# Substitutions in a minibinder designed against NusG

A tryptophan anchored the binding site on antitermination protein NusG from Bacteroidaceae, offering its backbone to a binder strand and its ring to nonpolar side chains. A 91-residue minibinder was varied against this site. All structures and outcomes were computed rather than measured, so every effect on binding is a prediction.

Target sequence: MTFQYIIHHLDKPHSWFIVLTNPHTELNTKKKLEQQGFITYVPLVSVRRCWEGCIKEIHIPAIARCVFVYATDENVLRMQKEYTILNPQAVAALYQDQ

Starting binder sequence: MKVKELLEKNGNKATLTVEDGGETFTVEVVREKVYDEEEKRYLYHYYFTIKDKNGNVANFKFITEDASPKELLRLIRILVKFFEFLREAAQ

Predicted structure:
């Protein structure tokens, strides 16, 4: 619903693209992209961890190493100078066991 | 039938059903071979449209070398997960 509103107010075709980040830098990358004027999204999940002596709720990216950017092809060409845009060939690295 | 085979047989278009978490999603894939003036060669434009039973829709695009069946399946799984989260955020 919110992104449908954004789509209706844009004058050029936009699609979701994925910026590949280093682990644990997704929110920092999101902030940097937003400061540059891009429409971004990093889905978060709340995780309750039971560690010895502590129970803590933390918010982590639901999809690791990914910042979703709603952009035109021209935007992506400019982003590629500074950011890595995920392609299908690189997706396997996201699924490797650790 | 794998998504790549459907693309080859149906004019670079494929529709498939993906199940995640007990919910079923429709994934439409369009592949287009496009000459890229900057790279001076052909690249593929992949368009993914993900839909649920309630009419929510999201579109994704990739400009890339041709993708293998495994690469496409892995990508589709990530896009479905993202679509689920995007729906939650739109509420």
């Amino acid at each position: 619903m919110t992104f449908q509103y954004i789509i209706h107010h844009l004058d050029k075709p936009h699609s979701w693209f994925i910026v590949l980040t280093n682990p644990h830098t997704e929110l920092n990358t999101k902030k940097k992209l937003e400061q540059q004027g891009f429409i971004t999204y990093v889905p978060l999940v709340s995780v309750r961890r039971c560690w010895e002596g502590c129970i803590k709720e933390i918010h982590i990216p639901a999809i690791a190493r990914c910042v979703f950017v709603y952009a035109t092809d021209e935007n992506v060409l400019r982003m590629q100078k500074e950011y890595t845009i995920l392609n299908p060939q690189a997706v396997a690295a996201l699924y490797q066991d650790q | 039938m794998k998504v790549k085979e459907l693309l080859e047989k149906n004019g670079n278009k494929a529709t498939l059903t993906v199940e995640d978490g007990g919910e079923t999603f429709t994934v439409e894939v369009v592949r287009e071979k496009v000459y890229d003036e900057e790279e001076k060669r052909y690249l593929y434009h992949y368009y993914f449209t993900i839909k649920d039973k309630n009419g929510n829709v999201a579109n994704f695009k990739f400009i890339t070398e041709d993708a293998s069946p495994k690469e496409l399946l892995r990508l589709i799984r990530i896009l479905v997960k993202f679509f689920e989260f995007l729906r939650e955020a739109a509420q």

In the starting model, binder Asn59 and Lys61, on strand 5, formed backbone hydrogen bonds with target Trp16. The binder's helix lay against target Pro88, Val91 and Tyr95 at one end, and against Trp16, Tyr41, Pro43 and Phe68 toward the other. Each variant was made from the running best, initially this design, and compared with it.

## The pairing strand

The F62E variant looked like a worse binder than the running best in the prediction. Binder Phe62 had rested against target Ile18 and Pro88, whereas the glutamate variant could not be placed reliably on the target. A carboxylate was probably a poor match for these nonpolar neighbors, which could not replace the water it would shed.

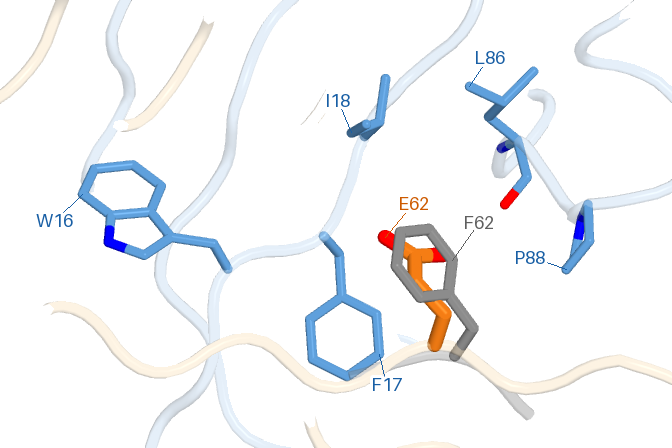
F62E is overlaid on the earlier pose near target Trp16, Ile18 and Pro88, with the old side chain gray, the new one orange and target residues blue. Each close-up shows one of several predicted models, with close polar atoms joined by dashes; the text follows the consensus of the predictions, so the two can differ.

With I63R, predicted binding came out weaker than for the running best. Binder Ile63 had only grazed target Asp73, and although arginine could in principle pair with that acid, no dependable binding arrangement emerged. The β-branched isoleucine may have mattered more for supporting the strand than for touching the target.

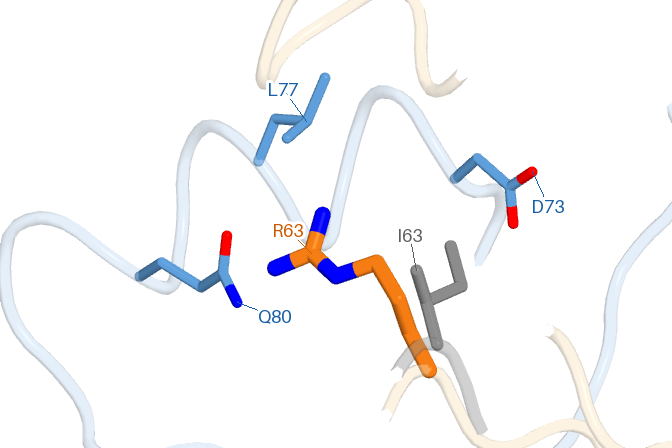
I63R is overlaid on the earlier pose beside target Asp73, Leu77 and Gln80.

As for T64S, the binder ended up binding far better in the model. Binder Thr64, at the end of strand 5, had contacted target Pro88 and hydrogen-bonded to Gln89; serine lay against target Asn87 instead. Removing a methyl group may have let the strand settle closer to the target, though the contacts did not account for so large a gain. This variant became the running best.

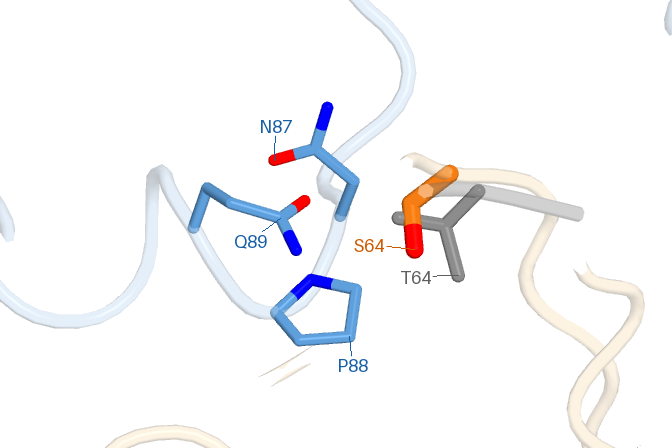
T64S is shown with target Asn87, Pro88 and Gln89.

## The two ends of the helix

When R74L was modeled, the complex with the target was stabilized. Binder Arg74, early in the helix, had leaned on target Ala92 and Tyr95. Leucine kept both contacts and added a backbone-mediated hydrogen bond to Tyr95. An uncharged side chain plausibly suited this largely nonpolar patch better than a long, charged one. R74L was carried forward with T64S.

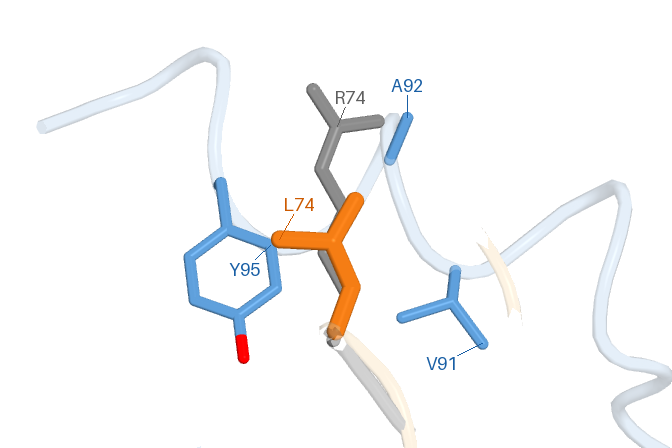
R74L is shown with target Val91, Ala92 and Tyr95.

The F85S/A90S variant looked like neither a better nor a worse binder than the running best in the calculation. At the far end of the helix, binder Phe85 had covered target Pro43, Val45 and Ala62. Serine kept Pro43 and a backbone hydrogen bond to target Tyr41, and gained packing and another hydrogen bond with that tyrosine. Binder Ser90 lacked alanine's faint contact with target Gln4, and binder Phe82 lost target Pro43. New polar contact may have offset lost packing, and the pair was not retained.

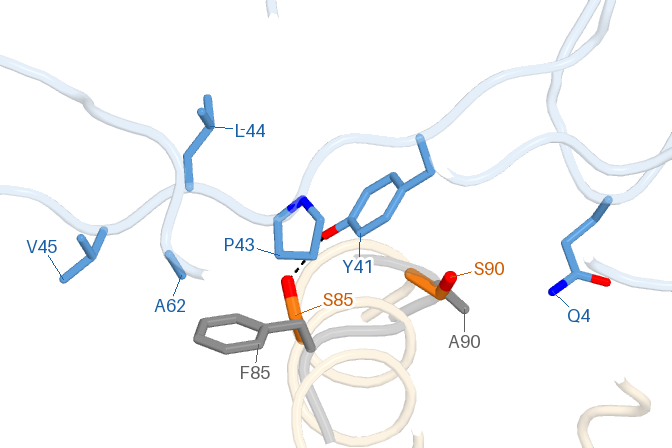
F85S/A90S is shown with target Gln4, Tyr41, Pro43, Val45 and Ala62.

## The binder's sheet and its surroundings

With I63L, computed binding came out much weaker than for the running best. Either side chain at this strand 5 position merely brushed target Asn87, but binder Phe62 lost its contact with target Pro88, and binder Phe82 with target Pro43. Leucine, like arginine, lacks β-branching, so both results were consistent with isoleucine holding the strand in a useful shape.

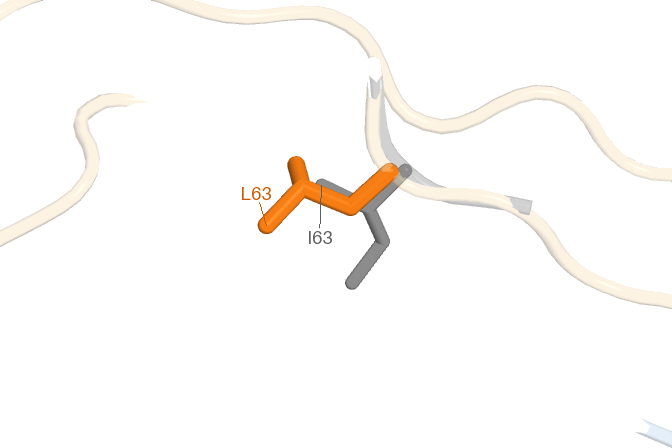
I63L is shown with no target residue near enough to draw.

As for E38Q, the binder was predicted to bind about as well as before. Binder Glu38, in a loop, had skimmed target Leu77, and glutamine skimmed both Leu77 and Gln80. Charge appeared to matter little at this rim position, and the glutamate stayed.

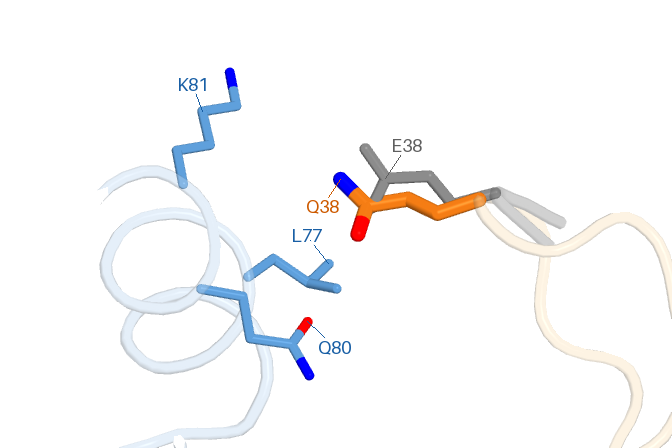
E38Q is shown with target Leu77, Gln80 and Lys81.

When N59S was modeled, the complex was strongly destabilized. On strand 5, binder Ser59 made the same backbone hydrogen bond with target Trp16 as the asparagine had, so the contacts left the loss unexplained. Preserving a main-chain bond did not guarantee that the side chain could be exchanged.

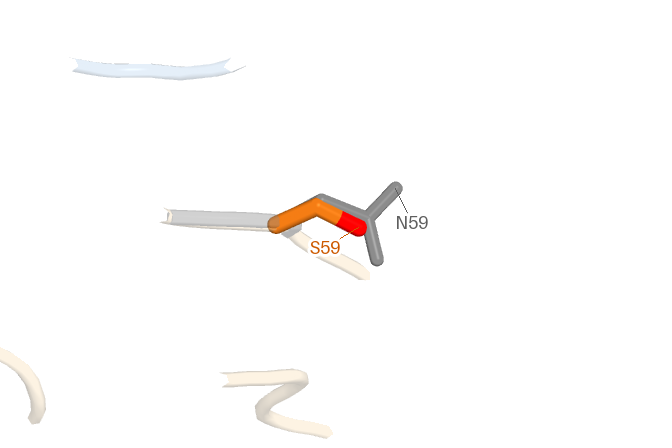
N59S is shown with no target residue within drawing distance.

The Y46W/F85S variant looked like a worse binder than the running best in the model. Neither tyrosine nor tryptophan at binder position 46, on strand 4, made lasting contact with the target. Binder Ser85 again gave up target Val45 and Ala62 for an extra hydrogen bond to Tyr41. Elsewhere, binder Ser64 gained a hydrogen bond to target Gln89 and binder Arg77 reached target Tyr95, while binder Glu71 and Phe82 lost target Pro88 and Pro43, respectively. Because F85S had been tolerated alongside A90S, the bulky tryptophan may have disturbed the binder's fold, but its effect was not isolated.

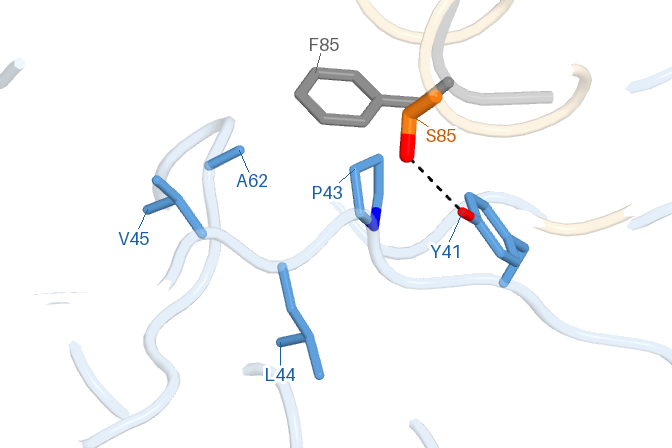
The F85S substitution is shown with target Tyr41, Pro43, Val45 and Ala62.

With K61Y, predicted binding came out far weaker than for the running best. Binder Lys61 had paired its backbone with target Trp16, lain along Phe17 and formed a salt bridge with Asp73. The tyrosine variant yielded no trustworthy model of the complex. Lysine probably fitted because it offered a flexible hydrocarbon stem to the ring and a positive tip to the acid, a combination that tyrosine lacks.

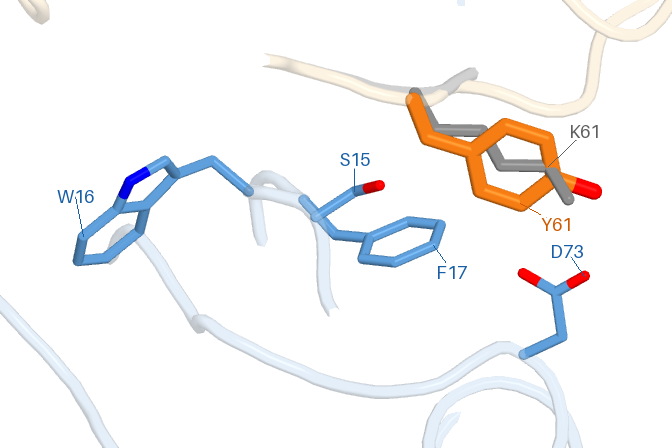
K61Y is overlaid on the earlier pose beside target Ser15, Trp16, Phe17 and Asp73.

## The helix face and neighboring positions

As for F48I/L79M, the binder ended up with better predicted binding. Binder position 48, on strand 4, had no consistent target contact before or after, and helix position 79 only grazed target Ile18 in both forms. The contacts changed elsewhere: binder Phe62 traded target Ile18 for Asn87, binder Leu74 gained target Val91, and binder Leu75 gained target Leu86. Backbone hydrogen bonds from binder Glu65 to target Gln89 and from binder Leu74 to target Tyr95 disappeared. Repacking within the binder may have seated the helix better, although neither substitution could be credited alone. Both joined the running best.

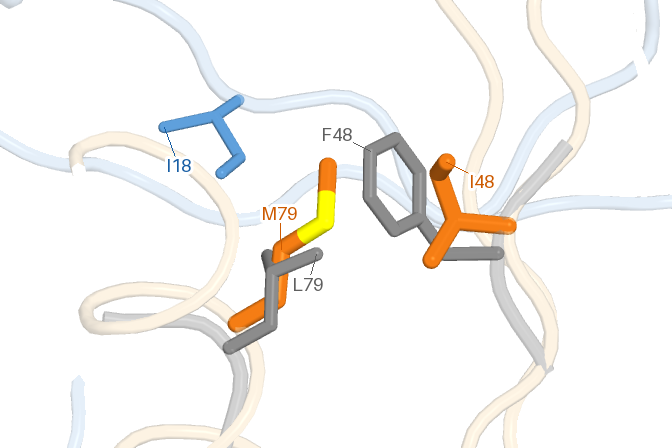
F48I/L79M is shown with target Ile18.

When L75E was modeled, the complex was severely destabilized. Binder Leu75 had nestled among target Leu86, Asn87, Pro88 and Val91, and with glutamate the binder's placement became uncertain. As at binder position 62, the likely cost was forcing a charge into a mostly nonpolar contact.

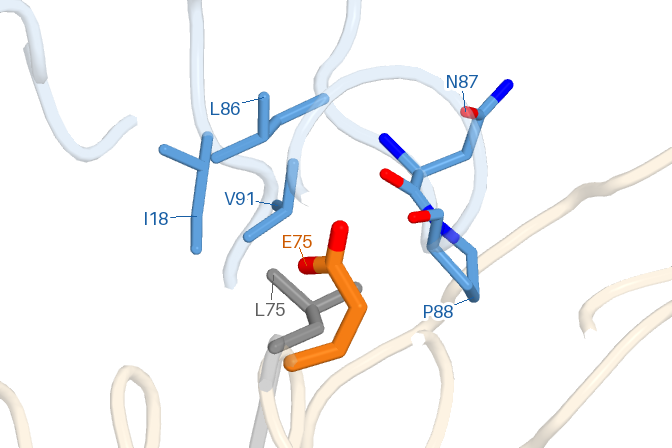
L75E is overlaid on the earlier pose among target Ile18, Leu86, Asn87, Pro88 and Val91.

The L74Y variant looked like neither a stronger nor a weaker binder than the running best in the prediction. Binder Leu74 had touched target Val91, Ala92 and Tyr95, whereas tyrosine kept only Val91. Binder Ile63 gained a backbone hydrogen bond to target Asn87, while binder Ile78 lost target Val91 and binder Phe85 lost target Ile63. The position seemed to accept uncharged side chains of different shapes, and leucine was retained.

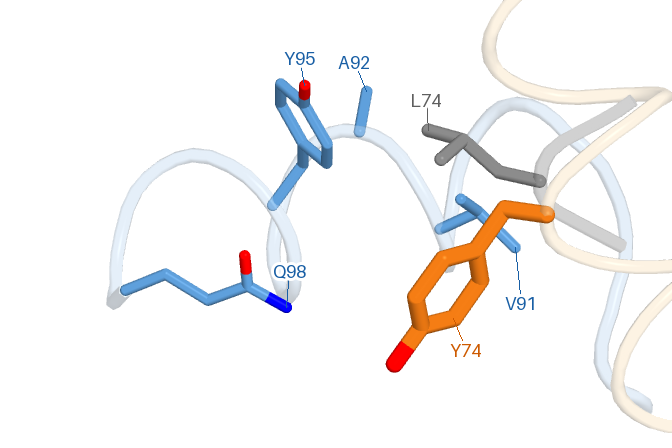
L74Y is shown with target Val91, Ala92, Tyr95 and Gln98.

With R77K, computed binding came out about equal to that of the running best. Neither residue at this binder helix position engaged the target persistently, and the exchange preserved the positive charge, which probably explained the lack of effect. Arginine remained.

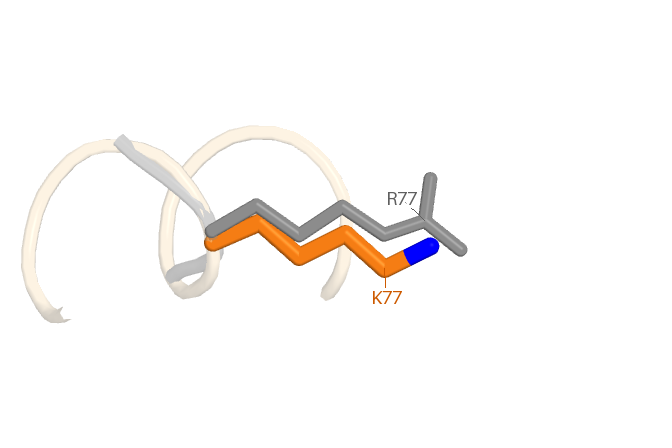
R77K is shown with no target residue close enough to appear.

As for I78V/F85S, the binder ended up binding worse in the model. Binder Ile78, in mid-helix, had spanned target Phe68 and Val91, but the shorter valine reached only Phe68. Binder Ser85 kept target Pro43 and hydrogen-bonded to Tyr41, while losing target Val45, Ala62 and Ile63. Binder Phe82 also lost target Pro43, and binder Leu86 shifted from target Tyr41 to Phe3. Shrinking both side chains may have removed too much nonpolar surface, though their shares could not be separated.

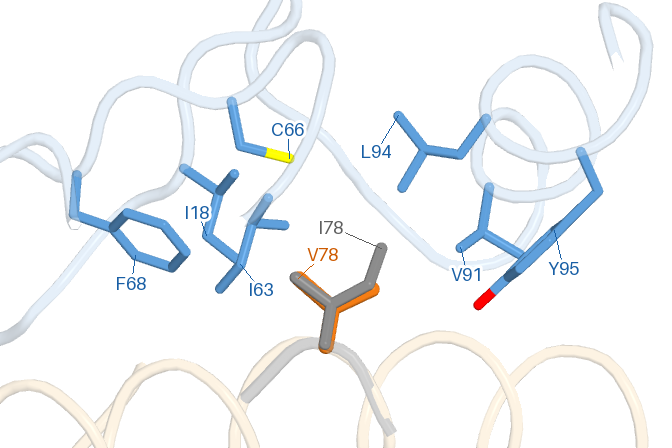
The I78V substitution is shown with target residues including Ile18, Phe68, Val91 and Tyr95.

When L74V/L75Y was modeled, the complex was greatly destabilized. Binder Val74 kept target Val91 and Tyr95 but lost Ala92. Binder Tyr75 retained the leucine's partners, reached target Ile18 and hydrogen-bonded to the backbone of target Leu86. Binder Glu71 gained a hydrogen bond to target Gln89, while binder Phe62 lost target Asn87 and binder Phe85 lost target Ile63. Added contacts thus did not ensure a better fit. Tyrosine may have crowded the site, or valine may have weakened the helix, but neither was tested alone.

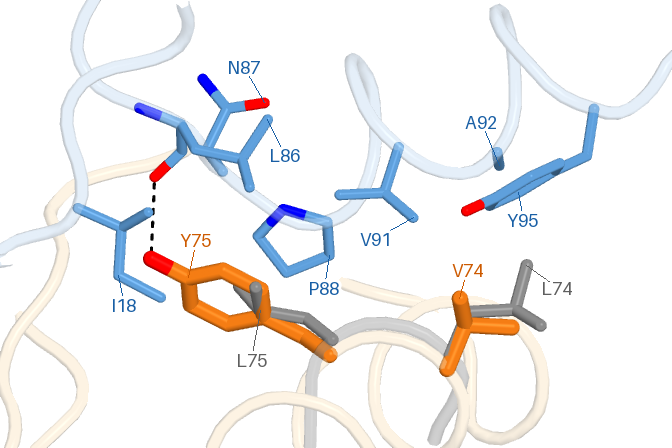
L74V/L75Y is shown with target Ile18, Leu86, Pro88, Val91, Ala92 and Tyr95.

## The interface as a whole

The best design overall was F48I/T64S/R74L/L79M. It was predicted to bind far better than the starting design, and its interface was modeled with confidence.

Final binder sequence: MKVKELLEKNGNKATLTVEDGGETFTVEVVREKVYDEEEKRYLYHYYITIKDKNGNVANFKFISEDASPKELLLLIRIMVKFFEFLREAAQ

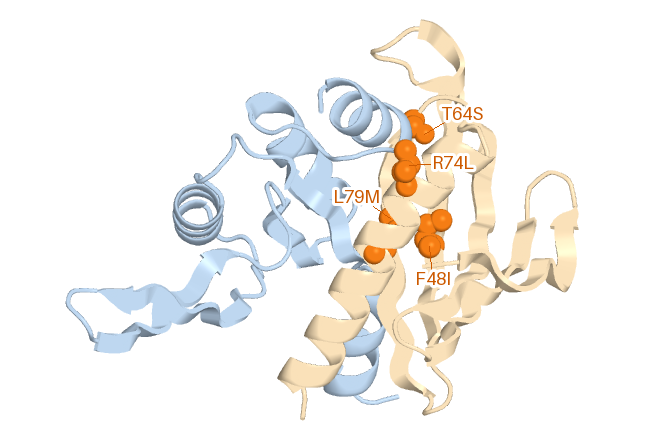
The final complex is shown with the target pale blue, the binder pale orange and the side chains that differ from the start as orange spheres.

The predictions favored a binder strand that paired with the backbone of target Trp16 through Asn59 and Lys61, with the lysine also meeting target Asp73. Along that strand, the best design placed Phe60 against target Trp16 and Phe62 against target Pro88, followed by a β-branched isoleucine at 63 and a small serine at 64 beside target Asn87.

On the binder's helix, the predictions favored a nonpolar face: an uncharged residue at 74 near target Val91, leucine at 75 against target Leu86 and Pro88, and isoleucine at 78 against target Phe68. Binder Phe82, Phe85 and Leu86 covered the patch around target Trp16, Tyr41 and Pro43, although serine at 85 was tolerated in one pairing. Binder Ile48 and Met79 helped as a pair despite scant direct contact, while positions 38 and 77 accepted conservative substitutions. The models argued against acidic residues at binder positions 62 and 75, against shrinking 78 and 85 together, and against combining Val74 with Tyr75 or Trp46 with Ser85. They also disfavored every replacement tried for binder Asn59, Lys61 and Ile63, even the chemically modest ones.